A histidine on a proline-rich loop marks the binding site on this target, a CheW-like domain-containing protein from Geoalkalibacter subterraneus. Arginines flank the site, and hydrophobic strand residues run through its middle.

Target sequence: MQASSQQILIFGLGEEWYGLEIDEVQEVVAAPRLHPVPRAPCCLSHAINFHGRVVVVLDLPAWLGFERGKRDPRVIVLSAPSAGLALAVDRVGRIVPLEDDAVMPCESEEDARAFIRGVFDHQGRMINLLDTDRLLASLRQDANLRGGTPAHECSDS

Starting binder, a 67-residue helical minibinder: NEDEDFKKFFKELLKNPDFRDEARSLFRRNGSSEAIEEAVKSVNVDDLSEEDAQEFFQLFLKLILYQ

Structure prediction before any mutation:
């Protein structure tokens, strides 16, 4: 008998929808106090105190080049091994069930970023399913973050 | 300002001895200056020179993301 469904946290970036398996989410924190990190790349420019630990907040829409807008005040803290990272997003959505056989491969290589492991339909919306280990690896290898990113590249337009 | 806010934030975290020991170890392995190692050990980051403070912020990012 196959396993039932995964639980997926849905969130929005621009007009697109993304998902994380709930196993990859440590906690969704409501409106934490954000502390600027001096000289950090603009996509990684804030940190929070999460239960006595430091967690840096990735501005995911900015990193991926979406238009600047008001972020959801909630922050998605990731599970180990990515526990030092949290995501800021445009909208935090619901948790939905997902059957393993409902996940489809990305339709093109342009849509298949290294950290997207597949897509699924939920109520007429295509949801891009993230892999947080791949996300962290992609972030660590981003040359724009290693030497500082010009403000223009981390802001809208 | 942002430097002062971050120093206060990090200083509160350093009051946790487990975090302090982890930070000391990581900073030493990444070639931190003796001034930074002592500041972390003594929970006293306020006296860092401007050059040491800059190094400290860069090591903090490595602590979180590039380890």
């Amino acid at each position: 008998m196959q396993a039932s469904s995964q639980q997926i946290l849905i969130f929005g970036l621009g007009e697109e929808w993304y998902g994380l398996e709930i196993d990859e989410v440590q906690e969704v924190v409501a409106a934490p106090r954000l502390h600027p990190v001096p000289r950090a790349p603009c996509c990684l420019s804030h940190a929070i105190n999460f239960h006595g630990r430091v967690v840096v907040v990735l501005d995911l829409p900015a990193w991926l080049g979406f238009e600047r807008g008001k972020r959801d005040p909630r922050v998605i803290v990731l599970s180990a091994p990515s526990a030092g990272l949290a995501l800021a997003v445009d909208r935090v959505g619901r948790i939905v069930p997902l059957e393993d056989d409902a996940v489809m491969p990305c339709e093109s290589e342009e849509d298949a970023r290294a950290f997207i492991r597949g897509v699924f339909d939920h109520q007429g919306r295509m949801i891009n399913l993230l892999d947080t280990d791949r996300l962290l690896a992609s972030l660590r290898q981003d040359a724009n973050l290693r030497g500082g990113t010009p403000a223009h590249e981390c802001s809208d337009s | 300002n942002e430097d002062e806010d971050f120093k206060k934030f990090f200083k509160e975290l350093l009051k946790n001895p487990d975090f302090r020991d982890e930070a000391r170890s990581l900073f030493r392995r990444n070639g931190s200056s003796e001034a930074i190692e002592e500041a972390v050990k003594s929970v006293n980051v306020d006296d860092l020179s401007e050059e040491d403070a800059q190094e400290f912020f860069q090591l903090f990012l490595k602590l979180i993301l590039y380890q």

All structures and binding effects here are computed, and none has been measured. Each mutant is compared with the parent, the best design up to that point. Edited residues belong to the binder, and the residues they touch belong to the target.

## Mutant 1

In E2D/A53L/I64V/Y66N, E2 starts against the target's P36, I64 against V54, V56 and G84, and Y66 against R140; A53 has no steady partner. The mutant is a better predicted binder and becomes the parent. D2 keeps P36, V64 shifts to G84 and L85, N66 only grazes R140, and L53 stays unengaged. Large side chains seem unnecessary at 64 and 66, though no edit is isolated.

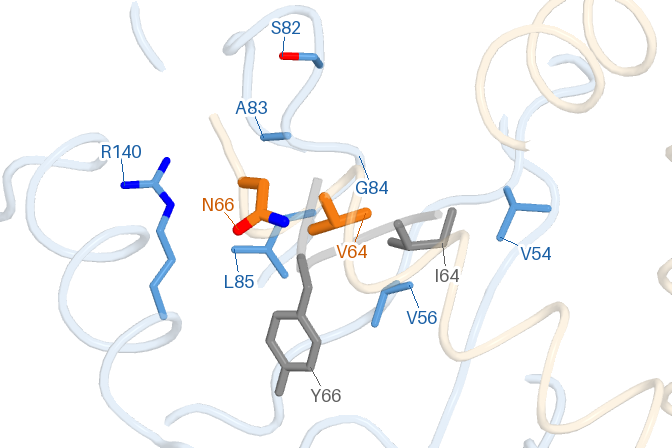
I64V/Y66N near the target's V54, G84, L85 and R140, with old side chains gray, new ones orange and target residues blue. Here and below, any dashes link polar atoms that lie close in one sampled model; a bond that most other predictions lack is treated as absent in the text.

## Mutant 2

D3A/L13V replaces an aspartate that touches P38 and pairs with R39, and a leucine lying against N49, G52, R53 and V54. Predicted affinity is higher, and both edits stay. A3 gives up the salt bridge and V13 loses R53, while the binder's N16 reaches G52. The smaller valine may let this end of helix 1 sit closer.

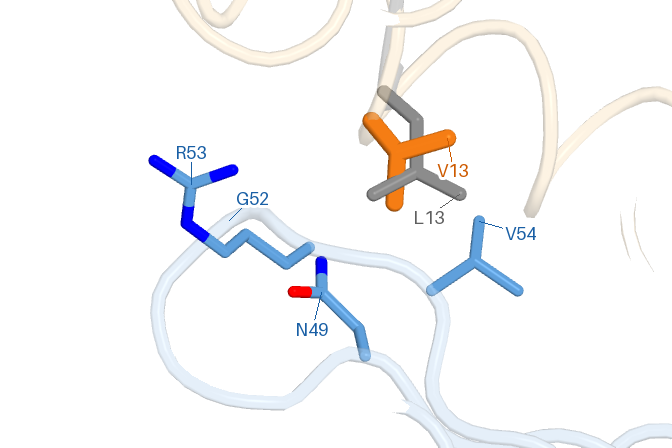
L13V with the target's N49, G52, R53 and V54.

## Mutant 3

Before A3G/D5Q/E12H/L65F, A3 and E12 skim P38 and N49, D5 forms a salt bridge with R33 and a hydrogen bond with H35, and L65 meets L139 and R140. This mutant is expected to be a much weaker binder and is dropped. F65 adds L44 and L136, but neutral Q5 loses both polar links. That loss, or glycine destabilizing the helix, may outweigh the extra packing.

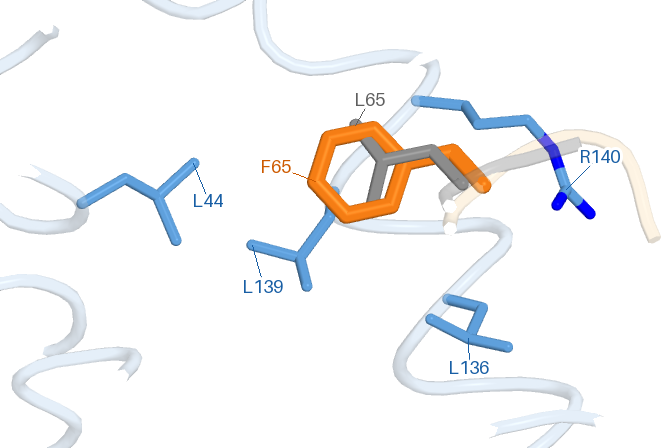
L65F among the target's L44, L136, L139 and R140.

## Mutant 4

D5E/F9L/E51K/Q54N alters the R33 partner D5, along with F9, which fills a patch formed by H35, A47, I48, N49 and V54. E51 brushes R39, and Q54 hydrogen-bonds to its backbone. Predicted affinity is about the same, so the parent stays. E5 retains the salt bridge, L9 covers the same patch, and N54 bonds to the backbone of P38 and R39. The main interactions survive, which probably explains the tie.

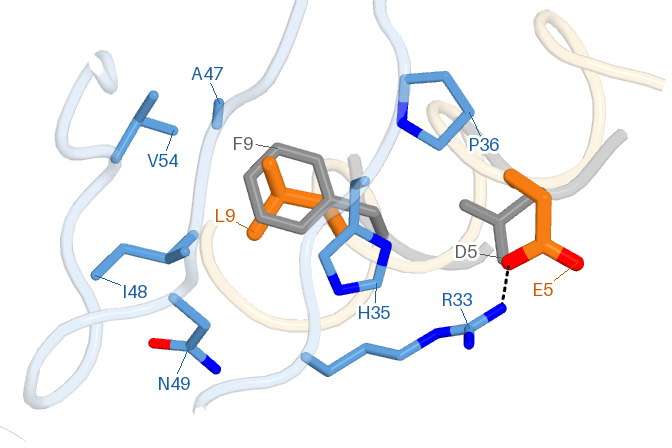
F9L/D5E beside the target's R33, H35, A47 and N49.

## Mutant 5

D5E/E22K/N44D changes two salt-bridging acids, D5 (with R33) and E22 (with R53), plus a loop residue without steady contact. The mutant comes out far behind in the prediction and is discarded. K22 loses R53, and E5 here touches only P36. Since mutant 4 tolerates D5E, reversing the charge near R53 is a likelier cause.

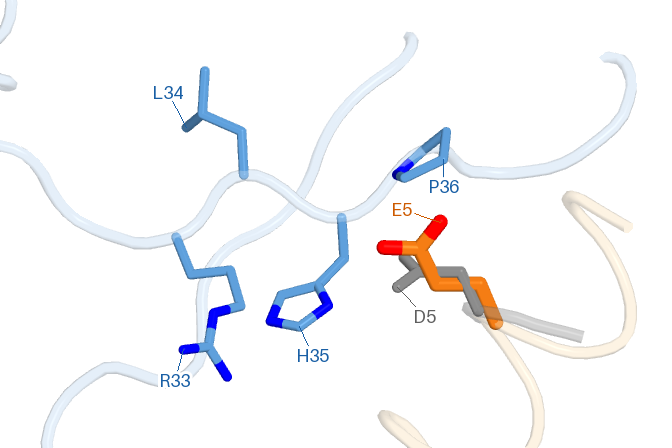
D5E near the target's R33, H35 and P36.

## Mutant 6

E22D/L61E/L65G shortens the R53 partner and replaces leucines resting on L44 and L139. It is a far poorer predicted binder and is set aside. No reliable bound structure emerges, so new contacts are unknown. Putting a charge and a glycine into helix 4 plausibly spoils its hydrophobic face.

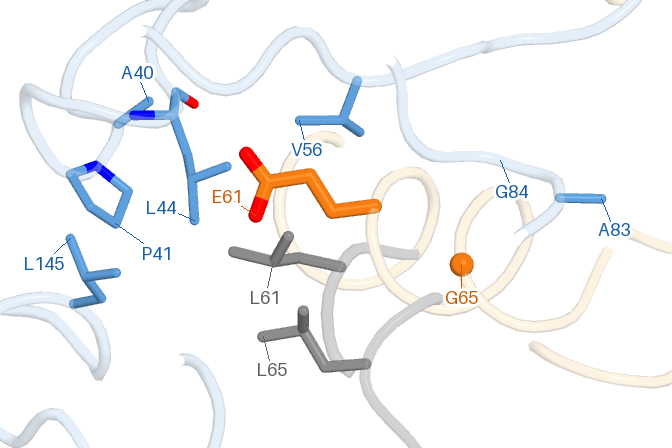
L61E/L65G laid onto the parent's pose, near the target's P41, L44, V56 and L145.

## Mutant 7

D5E/F9L/Q58M revisits D5 at R33 and F9 in the H35 patch, and changes Q58, which lightly brushes P41 and R146. The combination is expected to enhance affinity and is carried forward. E5 holds R33, L9 keeps the patch apart from V54, and M58 settles against P41. Methionine suits a nonpolar proline ring and may explain the gain over mutant 4, although that mutant also carries E51K/Q54N.

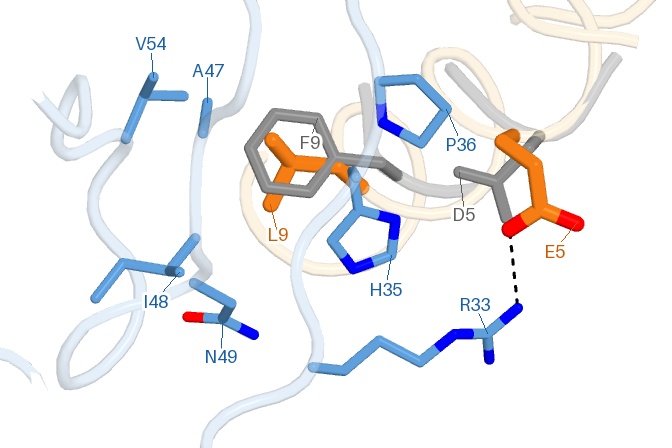
F9L/D5E with the target's R33, H35, I48 and N49.

## Mutant 8

F56I changes a helix 4 residue with no steady target contact. It comes out ahead in the prediction and joins the parent. I56 also stays off the target, so contacts do not explain the gain; packing within the binder might.

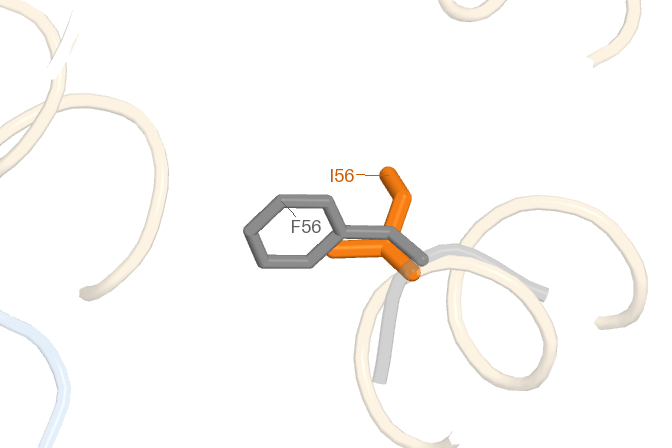
F56I, with no target residue close enough to draw.

## Mutant 9

L9K/Q54W/Q67Y replaces the leucine in the H35 patch, the glutamine bonded to R39's backbone, and a terminal residue grazing P81 and S82. Predicted affinity is much lower, and the parent stands. The complex cannot be modelled with confidence. Burying lysine's charge could be costly, as could fitting tryptophan against the loop.

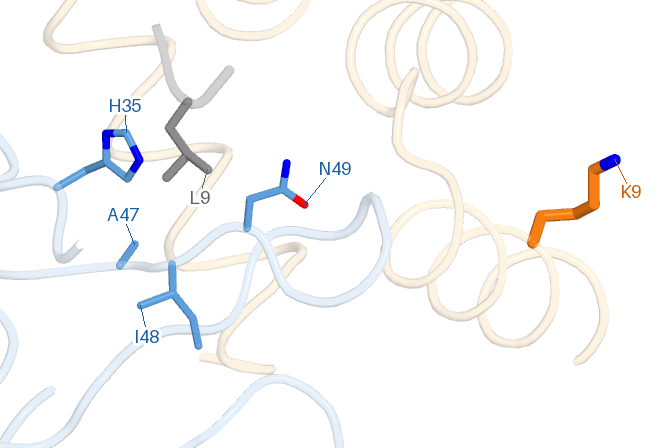
L9K laid onto the parent's pose, facing the target's H35, A47, I48 and N49.

## Mutant 10

In K8E/Q54S, K8 begins near the like-charged R33, and Q54 bonds to R39's backbone. The mutant draws level in the prediction and is not kept. E8 gains a salt bridge with R33, while S54 touches R39 without the hydrogen bond. Gain and loss may cancel.

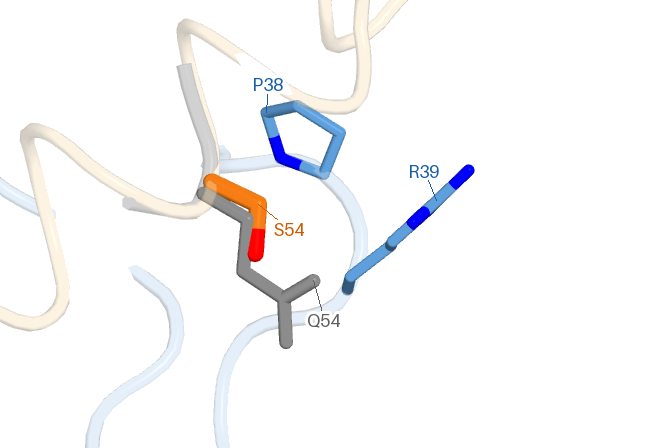
Q54S beside the target's P38 and R39.

## Mutant 11

D2Q/E5Y/L9V edits D2 (against P36 and P38), E5 (paired with R33) and L9 (in the H35 patch). These edits are expected to reduce affinity sharply and are dropped. Q2 keeps both prolines, but Y5 cannot form the salt bridge, and V9 no longer reaches A47 or I48. Lost charge pairing and an underfilled patch may both contribute.

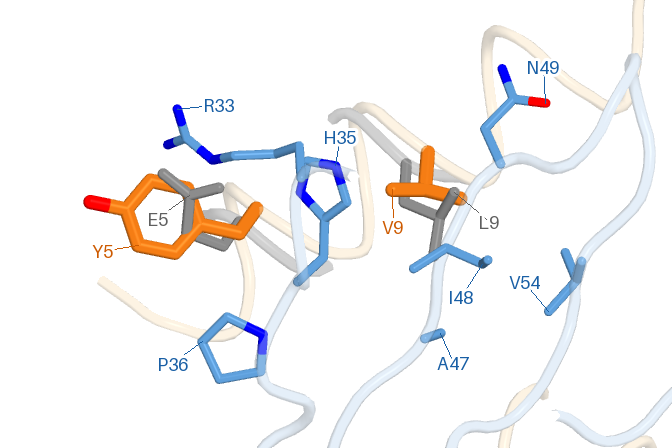
L9V/E5Y near the target's R33, H35, A47 and I48.

## Mutant 12

L9A/F19Q/L61F changes L9 in the patch, F19 over R53 and V54, and L61 against L44. The result is a much poorer predicted binder, leaving the parent in place. F61 adds V56, but A9 retains only H35, and Q19 trades V54 for G52. Stripping hydrophobic cover from the strands is the likely cost.

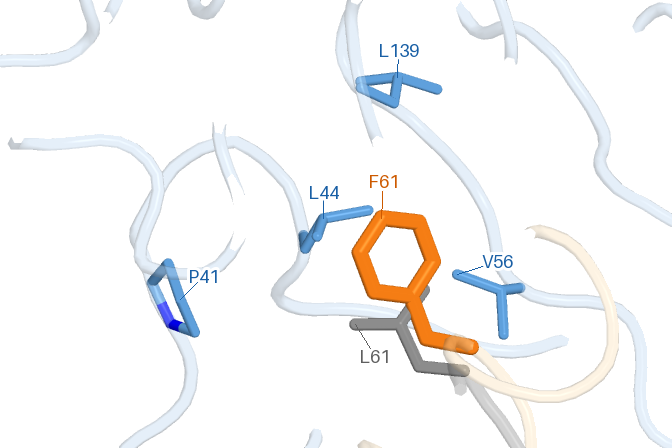
L61F with the target's P41, L44, V56 and L139.

## Mutant 13

K8E/F60I/L63H again edits the lysine near R33, together with two residues lacking steady target contact in this parent. It is expected to be a stronger binder and becomes the parent. E8 pairs with R33, I60 meets V54, and the binder's L61 gains V56; H63 stays unengaged. Turning repulsion into attraction probably helps, this time with Q54 intact, but closer helix 4 packing could matter too.

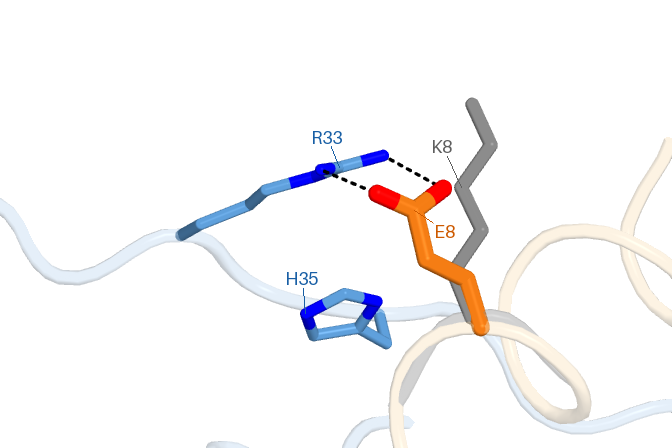
K8E beside the target's R33 and H35.

## Mutant 14

F6Q/L53M replaces a phenylalanine lying across V37 and P38 and a leucine grazing P38. Predicted affinity is far lower, and neither edit stays. Q6 keeps only V37, M53 has no steady partner, and the binder's F57 loses P41. Polar glutamine is probably a poor substitute for a ring on this nonpolar stretch of loop.

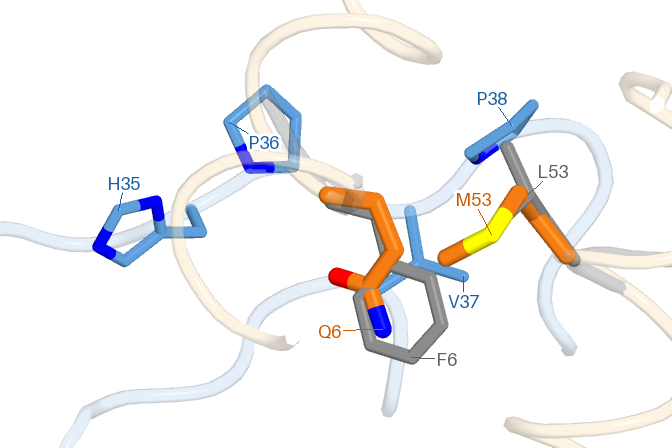
F6Q/L53M along the target's H35, P36, V37 and P38.

## Mutant 15

F19Y/Q54N changes the ring over R53 and V54 and the amide bonded to R39's backbone. Predicted affinity is essentially unchanged, so the parent remains. Y19 keeps both partners, and N54 bonds to the backbone of P38 and R39. Preserving ring and amide seems to suffice.

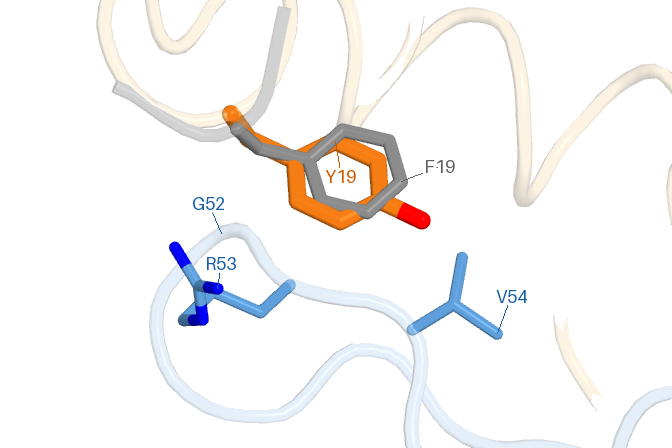
F19Y with the target's G52, R53 and V54.

## Mutant 16

Before E5S/L9R/D18Q, E5 engages R33, H35 and P36, L9 occupies the patch, and D18 skims R53. The mutant falls far behind in the prediction and is discarded. Its placement on the target is uncertain. Removing acids and forcing arginine into the patch likely conflicts with this arginine-flanked surface.

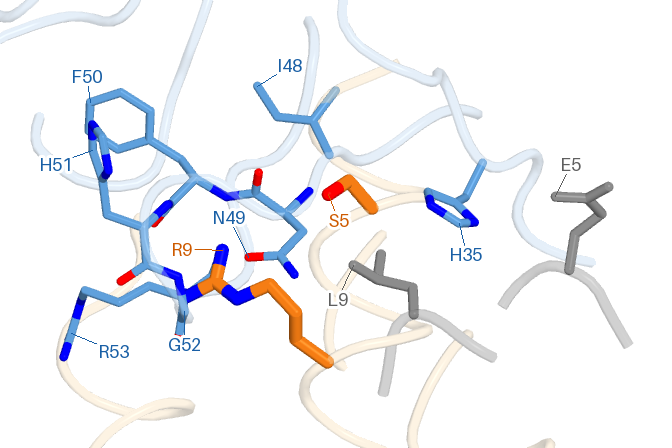
L9R/E5S laid onto the parent's pose, near the target's H35, I48 and N49.

## Mutant 17

E12R/F57Y/L61F alters E12, which grazes N49; F57, against V37, A40, P41 and V56; and L61, against L44 and V56. It is a comparable predicted binder and is not adopted. Y57 hydrogen-bonds to the backbone of L44 and H46, and F61 reaches L145, but the binder's Q54 loses its bond to R39. These changes may offset each other. F61 appears tolerable, which points to the other edits in mutant 12.

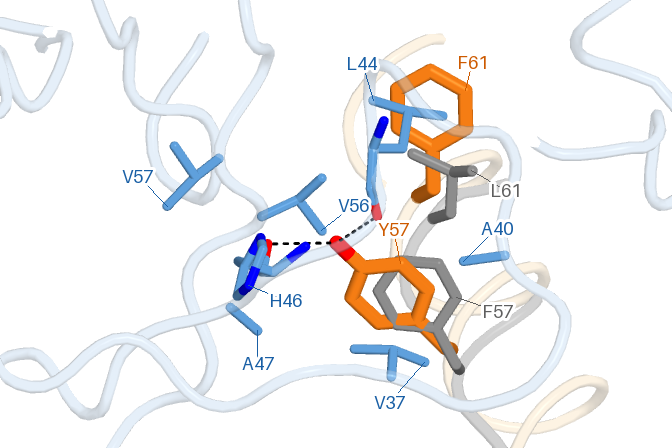
F57Y/L61F among the target's V37, L44, H46 and V56.

## Mutant 18

E8Q/L9M/L53H replaces an R33 partner, the patch leucine and the leucine grazing P38. It is expected to be a weaker binder and is dropped. M9 covers the patch and adds V54, but Q8 and H53 lack steady contacts. The missing salt bridge is a plausible cause, though the binder's F6 also loses P38.

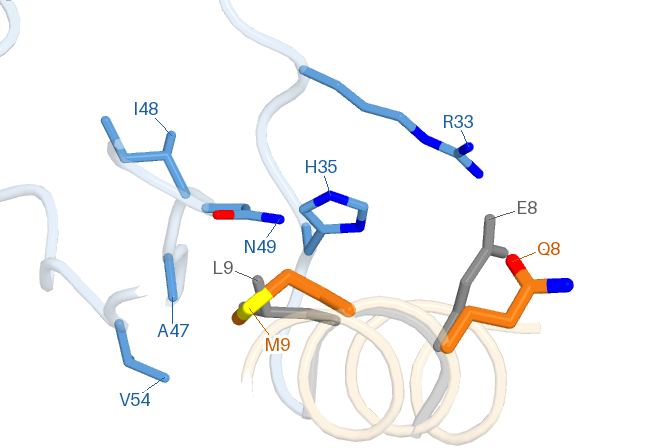
L9M/E8Q near the target's R33, H35, N49 and V54.

## What the target wants

Mutant 13 is the best overall, a far better predicted binder than the starting design, with a confidently modelled interface.

Final sequence: NDAEEFKELFKEVLKNPDFRDEARSLFRRNGSSEAIEEAVKSVNVDDLSEEDLQEIFMLILKHVLNQ

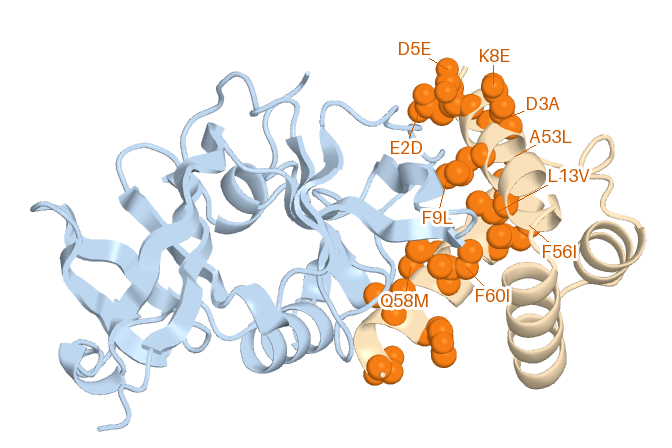
The final complex, with the target pale blue, the binder pale orange and side chains that differ from the start as orange spheres.

Most edits come in groups, so preferences at single positions are inferences. The predictions favor acids at binder positions 5 and 8 for the target's R33, and at 22 for its R53. They favor leucine or phenylalanine at 9 in the H35 patch, aromatic rings at 6 (over V37 and P38) and 19 (over R53 and V54), and a compact valine at 13.

On helix 4, they favor an amide at 54 for the target's R39 backbone and a largely nonpolar face at 57, 58, 60, 61, 64 and 65, covering the surface from P41 and V54 to L85 and L139. Isoleucine is preferred to phenylalanine at 56, away from the interface.

The changes to avoid, going by the poorer predicted binders, are small or positively charged residues at 9, loss of the acids facing the target's arginines, polar replacements at 6, 19 or 61, and glycine within the contacting helices.